The starting design was a 63-residue helical minibinder, modelled against a mostly helical patch of muconolactone delta-isomerase from Mycetohabitans.

Target sequence: MQFLALSRLRTDRYSDEDFAPLLEDEAQRARTLYIEGSVRQIWYRGDKRGACSILEADSEPAARAMIESLPLVKAGMLELEHLVPLLPYRGFGPR

Starting binder: SDEEFAGYGPALRELLAELSPEEQAEARRAFRRWARKRGLDLSSPALRNFFYYSYVRWWRSKQ

Predicted starting complex, target first:
């Protein structure tokens, strides 16, 4: 099952100085999830600082746990705004 | 769950052993200031060890 995860960096409360100590391990954790196939795609957002990702998980709690394993989320510096389960597009099929 | 952060205890001890006592004390004070000012939850030993390890590694790179 796939999920859309939309997160924002809490730039309203934190600065780049606050994020800096965690950035290397944030990237390493994201890389591990990507190699495992838990993160299928990941992008920086173009509308605000944050990430947009496609997650592969067996359930919504499992998908949420993947995002909550990120160092910046554990520190309260990155916020998961939306976690949306995705369904196959059926508009191209017979009706 | 904090299971993904298990094992940073040994890594932290090894990193701190590379510092002089004065550097360890300075790094500890800097870490505590950073963590307290940002409201990090340090009640979990696994997360505390992880945050401390990540901070000291970064702090050292700036010395």
């Amino acid at each position: 099952m796939q999920f859309l995860a939309l997160s924002r960096l809490r730039t309203d409360r934190y600065s780049d100085e606050d994020f800096a100590p965690l950035l290397e391990d944030e990237a390493q954790r994201a890389r591990t999830l990507y190699i495992e196939g838990s993160v299928r795609q990941i992008w920086y957002r173009g509308d605000k600082r944050g990430a947009c990702s496609i997650l592969e998980a067996d359930s919504e709690p499992a998908a949420r746990a993947m995002i909550e394993s990120l160092p910046l989320v554990k520190a309260g510096m990155l916020e998961l705004e939306h976690l949306v389960p995705l369904l196959p597009y059926r508009g191209f099929g017979p009706r | 769950s904090d299971e993904e952060f298990a094992g940073y205890g040994p890594a932290l001890r090894e990193l701190l052993a590379e510092l002089s006592p004065e550097e360890q004390a300075e790094a500890r004070r800097a870490f505590r200031r950073w963590a307290r000012k940002r409201g990090l939850d340090l009640s979990s030993p696994a997360l505390r060890n992880f945050f401390y390890y990540s901070y000291v590694r970064w702090w050292r790179s700036k010395q």

All structures here were computed rather than measured, so every effect on binding is a prediction.

The binder's third helix supplied much of the interface. Its Phe51 lay against target Leu22, Lys74 and Ala75, its Tyr55 and Trp58 covered target Pro21, and its Ser54 and Arg57 made polar contacts with target Asp25. From helix 2, Trp34 and Arg38 engaged target Asp18. Near the binder's N-terminus, Asp2 and Glu4 formed salt bridges with target Lys74 and Arg29, respectively.

The first variant was S1D+F51S. Binder Ser1 only grazed target Lys74, whereas Phe51 sat against Leu22, Lys74 and Ala75. Computed binding went far down, and the starting design remained the current lead. No reliable bound arrangement emerged. Serine probably left a nonpolar patch uncovered, although the added N-terminal charge may also have mattered.

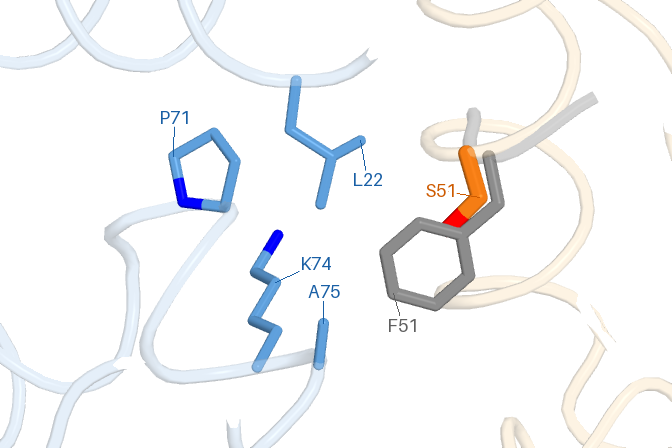
F51S is shown with the old side chain in gray, the new one in orange, and target Leu22, Pro71, Lys74 and Ala75 in blue. Throughout, dashed lines are the polar contacts of just the one model drawn; only those that persist from model to model count as bonds in the text.

L40Y+F50K+F51Q changed Phe51 along with loop residue Leu40, which touched target Ala75, and Phe50, which rested on target Asp25 and Pro71. The predicted loss was large, and the binder could not be placed with confidence. Making neighboring aromatic positions polar likely removed hydrophobic contact that a possible lysine pairing with target Asp25 could not replace.

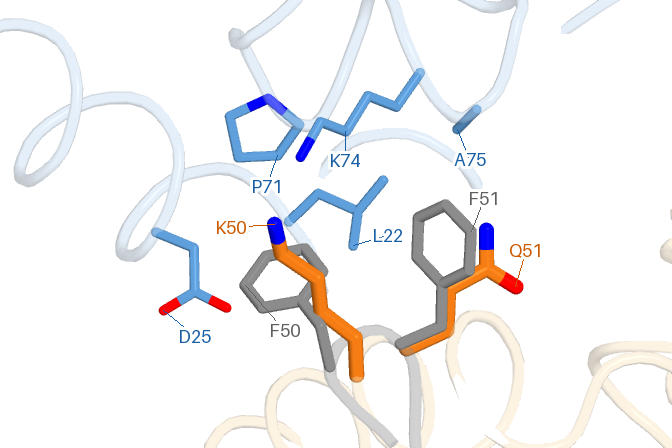
F51Q and F50K are shown with target Leu22, Asp25, Pro71, Lys74 and Ala75.

G7P+F50M altered Gly7 in helix 1, which had no stable target contact, and replaced the ring lying on target Asp25 and Pro71. This variant was predicted to bind more tightly and became the current lead. Met50 kept only the Pro71 contact, while binder Tyr8 now touched and hydrogen-bonded to target Asp25. Binder Glu4 lost its salt bridge to target Arg29. The slimmer methionine may have made room for Tyr8, or proline may have repositioned helix 1.

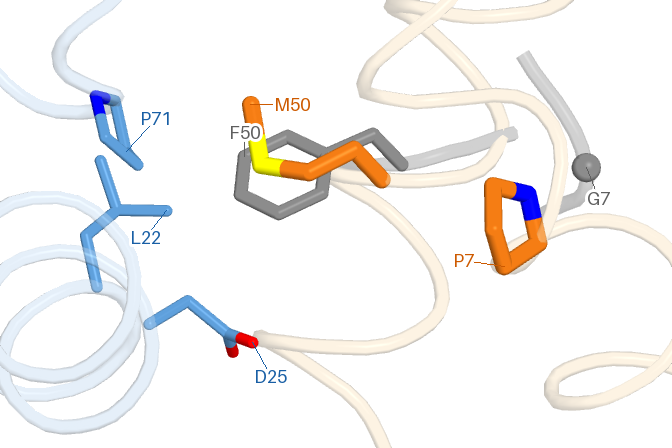
F50M and G7P are shown with target Leu22, Asp25 and Pro71.

On that background, L40M+L47A replaced the leucines touching target Ala75 and Lys74, respectively. Computed binding fell sharply. Met40 only brushed target Ala75 and Met77, and Ala47 made no lasting contact. Both leucines probably helped cover this stretch of the target, which alanine in particular seemed too short to reach.

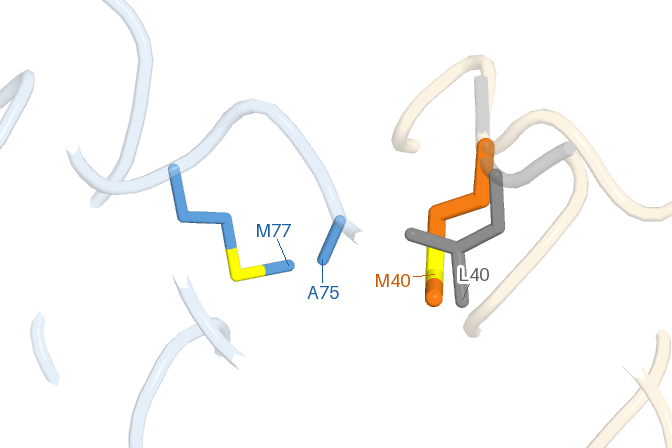
L40M is shown beside target Ala75 and Met77.

R32E+A46P+Y52I changed Arg32 in helix 2 and Ala46 and Tyr52 in helix 3, none of which consistently touched the target. The result was a predicted gain, and all three substitutions joined the current lead. The new residues also stayed off the target, so contacts did not explain the result. Proline early in helix 3 or altered packing within the binder might have favored the bound shape.

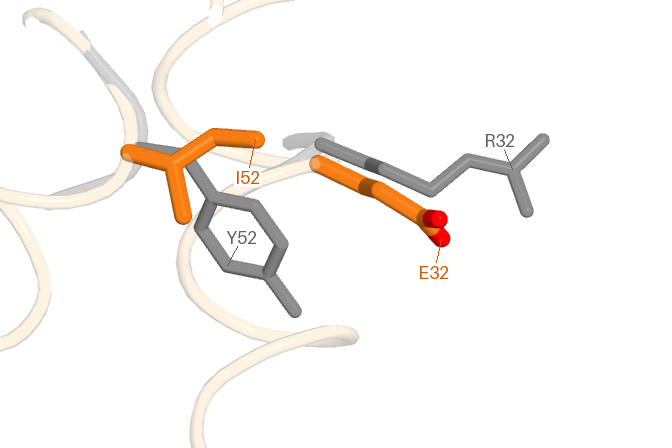
R32E and Y52I are shown, with no target residue near enough to draw.

E4P+Q24R+I52Y replaced Glu4, which lay against target Arg29 and Ser69, and two binder residues outside the interface, returning position 52 to tyrosine. The variant was predicted to bind much more weakly. Pro4 made no stable contact. Binder Met50 reached target Lys74, but the Asp2 salt bridge and Phe5 packing with that lysine disappeared, as did the hydrogen bond from Tyr8 to target Asp25. Proline may have displaced the N-terminal segment, though the other substitutions could have contributed.

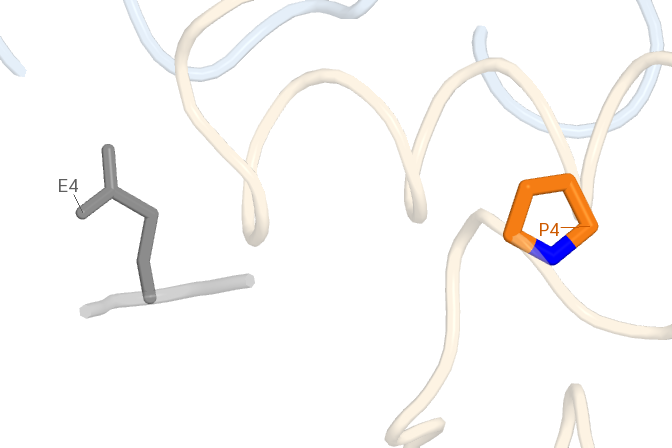
E4P is shown with the old binder laid onto the new pose and no target residue within drawing range.

F51Q+S54E changed the ring on target Leu22, Lys74 and Ala75 together with Ser54, which touched target Leu22 and hydrogen-bonded to Asp25. A large predicted loss followed, with no dependable model of the complex. Glutamate plausibly put a negative charge beside target Asp25, while glutamine offered less nonpolar surface than phenylalanine.

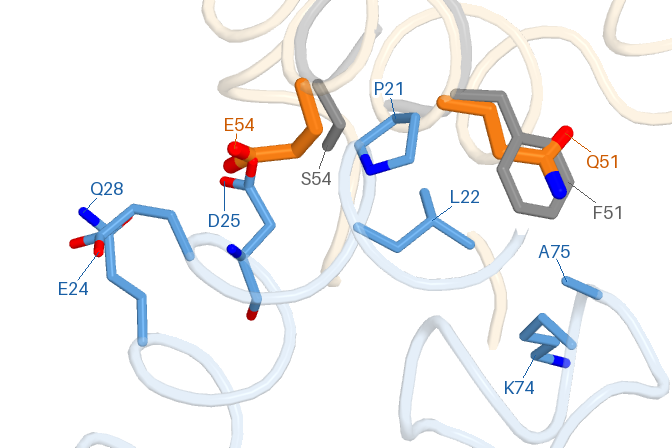
S54E and F51Q are laid onto the earlier design's pose, near target Pro21, Leu22, Glu24, Asp25, Lys74 and Ala75.

In F5L+R57Q, the outgoing Phe5 had touched target Lys74, and Arg57 had lain along target Glu24 while forming a salt bridge with Asp25. Computed binding went down. Leu5 still met Lys74, but Gln57 hardly reached either acid. Binder Glu4 left target Arg29 and replaced Asp2 as the salt-bridge partner of Lys74. Binder Met50 and Tyr53 gained contacts with target Lys74 and Asp25, respectively, while Tyr8 lost its hydrogen bond. Removing a positive charge beside the acidic pair was a plausible cause.

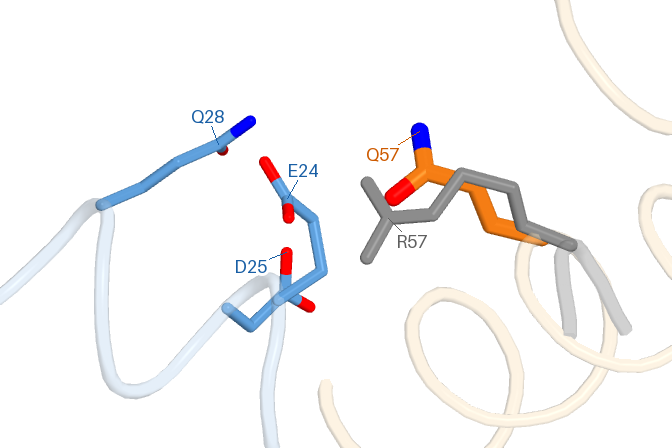
R57Q is shown with target Glu24, Asp25 and Gln28.

L47V+M50Y+S54R ran along helix 3, where Leu47 met target Lys74, Met50 met Pro71, and Ser54 met Leu22 and Asp25. It was predicted to bind far more weakly, and its placement was uncertain. Although arginine complements aspartate in charge, it may have been too long for the space serine occupied. The other substitutions could also have disturbed packing.

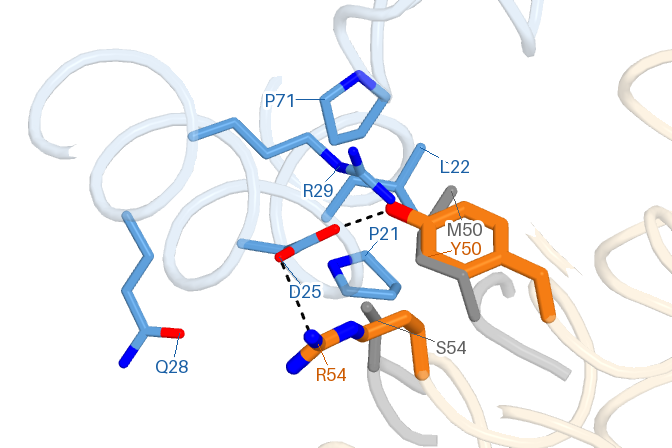
S54R and M50Y are shown with target Pro21, Leu22, Asp25, Gln28, Arg29 and Pro71.

F51Q+Y55L removed the binder's rings from the target's Leu22, Lys74 and Ala75 patch and from its Pro21. Computed binding dropped steeply. There was no trustworthy pose to inspect, but losing broad aromatic surfaces on successive helical turns probably weakened the center of the interface.

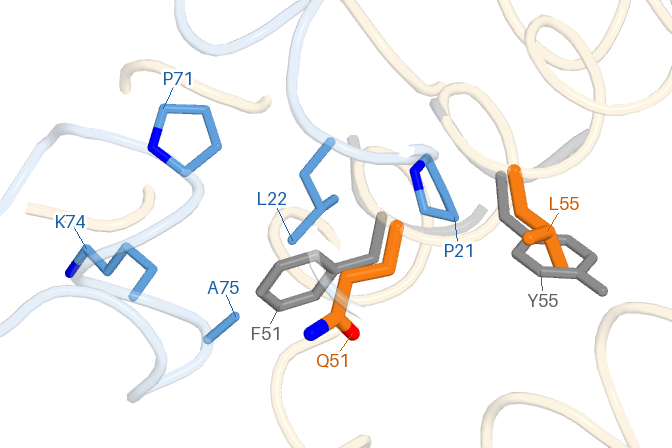
F51Q and Y55L are shown with target Pro21, Leu22, Pro71, Lys74 and Ala75.

S54R+Y55F replaced the serine bonded to target Asp25 and removed the hydroxyl from the tyrosine on target Pro21. The predicted loss was again large, with no well-defined complex. Since phenylalanine preserved the ring, crowding by Arg54 seemed the likelier cause, though a role for the tyrosine hydroxyl could not be excluded.

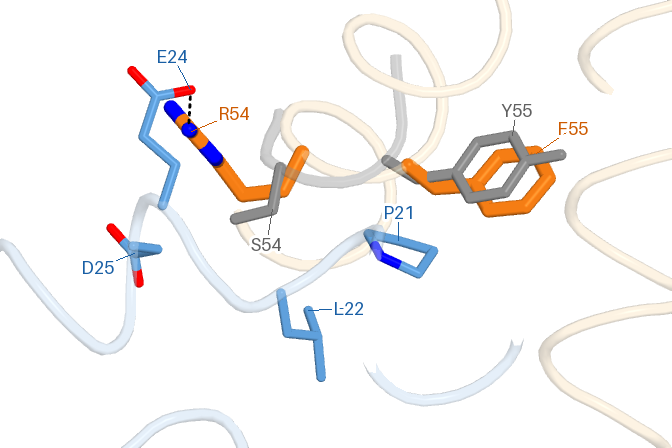
S54R and Y55F are shown beside target Pro21, Leu22, Glu24 and Asp25.

R38Y+L47F+Y55F changed Arg38, which formed a salt bridge with target Asp18 and touched Tyr14 and Met77, along with the binder residues on target Lys74 and Pro21. This variant was predicted to bind much more weakly, and its contacts could not be assigned reliably. Tyrosine could not supply the charge pairing with Asp18, and a ring at binder position 47 may have fitted poorly.

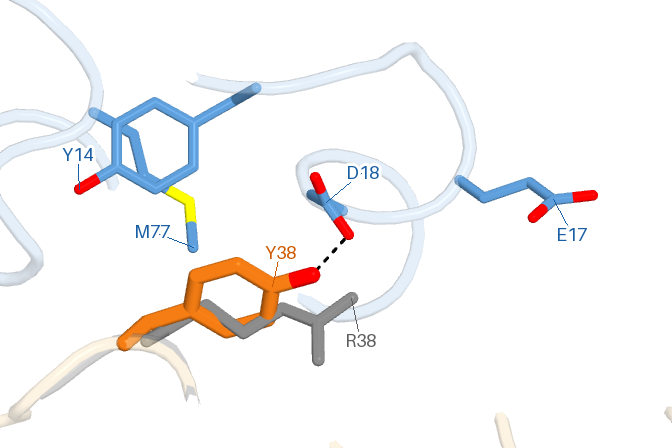
R38Y is shown with target Tyr14, Glu17, Asp18 and Met77.

E4K+R38K+M50F reversed the charge next to target Arg29 and Ser69, exchanged the basic partner of target Asp18, and restored phenylalanine over target Pro71. Computed binding went far down. Lys38 preserved the arginine's contacts, but Lys4, still touching Ser69, brought a like charge close to Arg29. Phe50 spread onto target Leu22 and Asp25, while binder Tyr8 and Ser54 lost their packing there and Ser54 gained a hydrogen bond to the target's Pro21 backbone. Repulsion at position 4 and crowding at position 50 were both plausible causes.

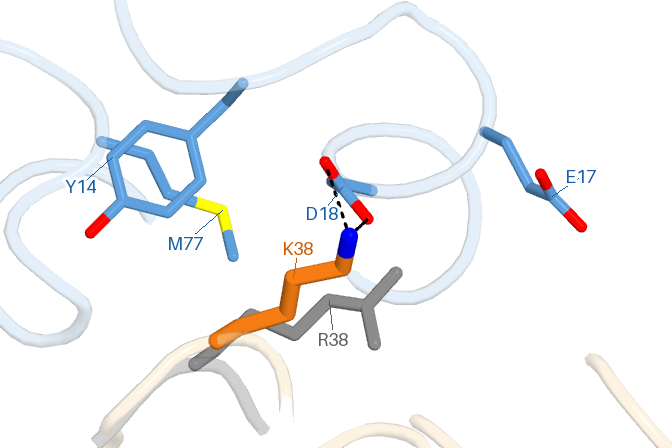
R38K is shown beside target Tyr14, Glu17, Asp18 and Met77.

L40F+R57W put aromatic residues in place of the leucine on target Ala75 and the arginine at target Glu24 and Asp25. It produced a large predicted loss. Phe40 touched both Ala75 and Met77 of the target, but Trp57 made no persistent contact. Binder Arg38 also lost target Met77, and Glu4 lost target Arg29. The added loop packing apparently could not make up for these contacts and the missing salt bridge.

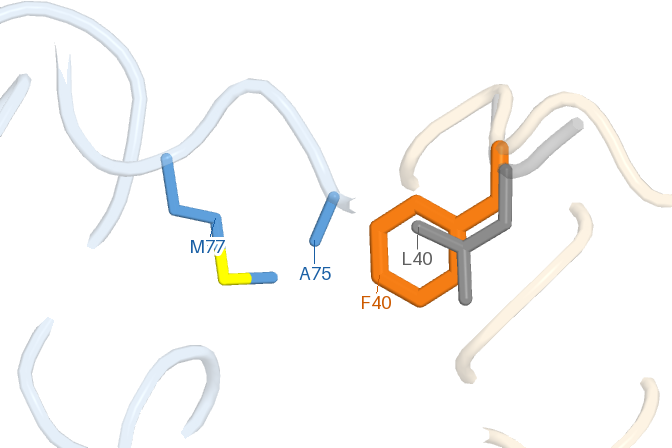
L40F is shown with target Ala75 and Met77.

E4W+Y8H changed helix 1, where Glu4 touched target Arg29 and Ser69 and Tyr8 bonded to target Asp25. The variant was predicted to bind far more weakly. Trp4 lay against target Arg29 and Pro71, but His8 had no stable partner. Binder Trp34 lost its hydrogen bond to the target's Asp18 backbone, and Ser54 lost its packing against target Leu22 and Asp25. Histidine was probably too short to replace tyrosine, and the distant losses suggested that the binder had shifted.

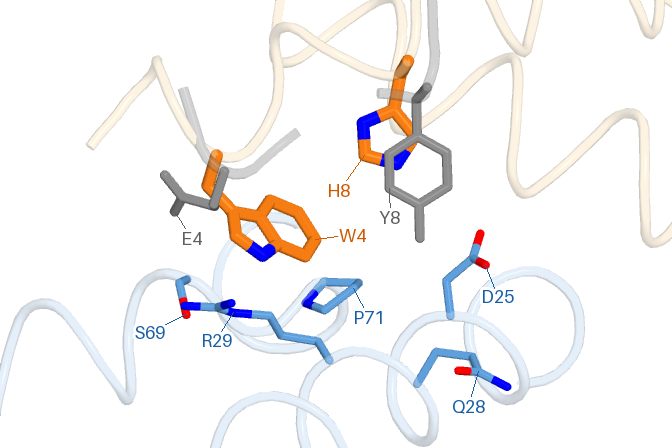
E4W and Y8H are shown with target Asp25, Gln28, Arg29, Ser69 and Pro71.

L47E+F51M replaced Leu47 and Phe51, both against target Lys74, with Phe51 also reaching Leu22 and Ala75. Computed binding fell a long way. Glu47 formed a salt bridge with Lys74, but binder Asp2 lost its own, and Met51 kept Lys74 and Ala75 while losing Leu22. The variant seemed to have traded one charge pair for another while giving up hydrophobic contact.

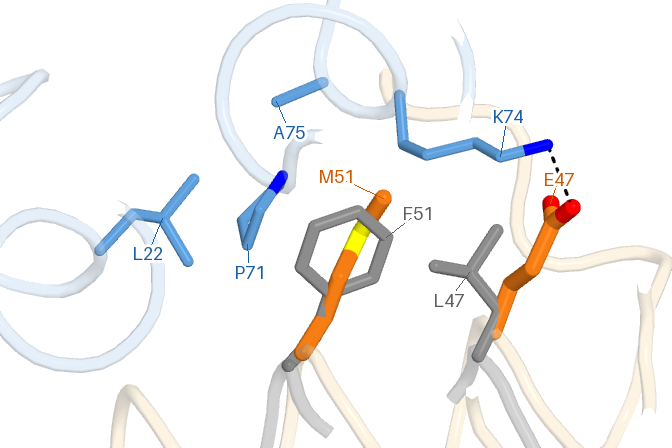
F51M and L47E are shown with target Leu22, Pro71, Lys74 and Ala75.

F5N+L47Y+W58I altered Phe5 and Leu47, which flanked target Lys74, and Trp58, which covered target Ala20 and Pro21. The predicted loss was large, and no convincing bound position was found. Reduced nonpolar coverage at both sites was a reasonable explanation, though the three effects could not be separated.

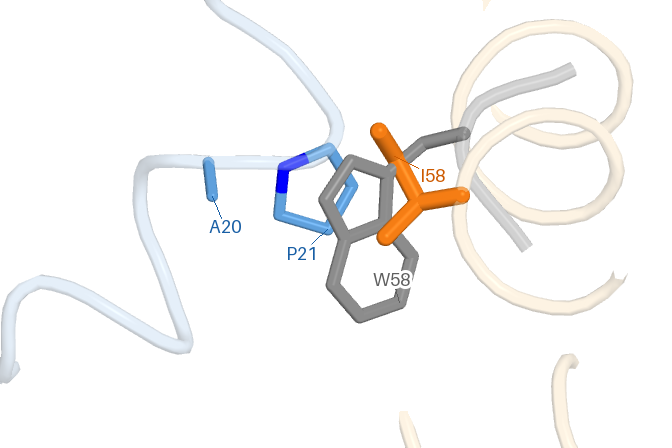
W58I is shown beside target Ala20 and Pro21.

L47M+F51L kept hydrophobic side chains at binder position 47, on target Lys74, and position 51, on target Leu22, Lys74 and Ala75. It was predicted to bind much more weakly. Met47 retained its contact, but Leu51 touched only Leu22. Since Met51 had kept only the opposite side of this patch, the phenylalanine ring probably mattered because it spanned both target helices.

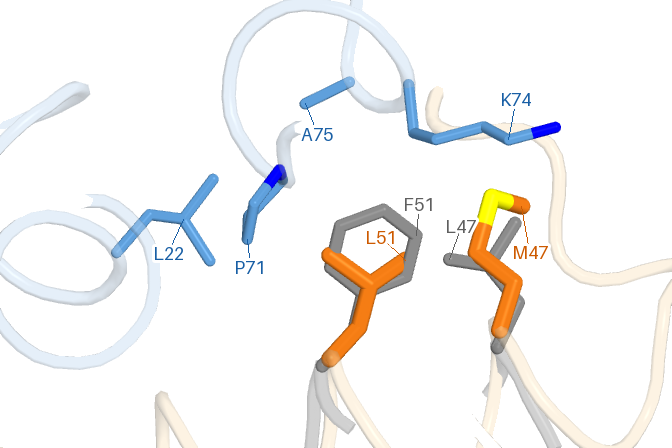
F51L and L47M are shown with target Leu22, Pro71, Lys74 and Ala75.

The best design overall carried G7P+R32E+A46P+F50M+Y52I. It was predicted to bind far more tightly than the start, and its interface was modelled with confidence.

Final binder: SDEEFAPYGPALRELLAELSPEEQAEARRAFERWARKRGLDLSSPPLRNMFIYSYVRWWRSKQ

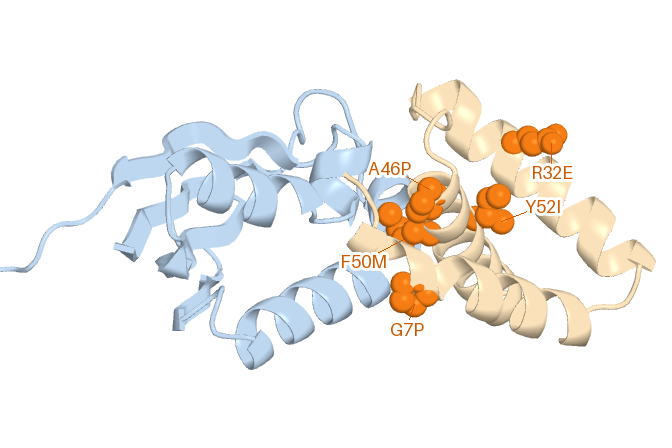
The whole final complex is shown with the target in pale blue, the binder in pale orange, and side chains that differ from the start as orange spheres.

The predictions favored a binder with a hydrophobic center and matched charges around it. At that center, binder Phe51 bridged target Leu22, Lys74 and Ala75, supported by Phe5 and Leu47 on target Lys74 and Leu40 on target Ala75. The binder's aromatic Trp34, Tyr55 and Trp58 surrounded target Pro21. Target Asp25 was best served by a small hydrogen-bonding Ser54, a long-reaching Tyr8 and a positive Arg57, with flexible Met50 nearby on target Pro71. At the edges, the preferred binder had a basic residue at 38 for target Asp18 and acidic residues at 2 and 4 near target Lys74 and Arg29. Its Pro7, Glu32, Pro46 and Ile52 came with predicted gains despite lacking stable target contacts.

Because every variant combined substitutions, these preferences for single positions remained inferences. The predictions argued against smaller or polar residues at binder position 51, long charged residues at 54, removing the positive charge at 38 or 57, and replacing Glu4, Leu40 or Leu47. They favored preserving the existing network over adding a salt bridge or a larger ring that displaced part of it.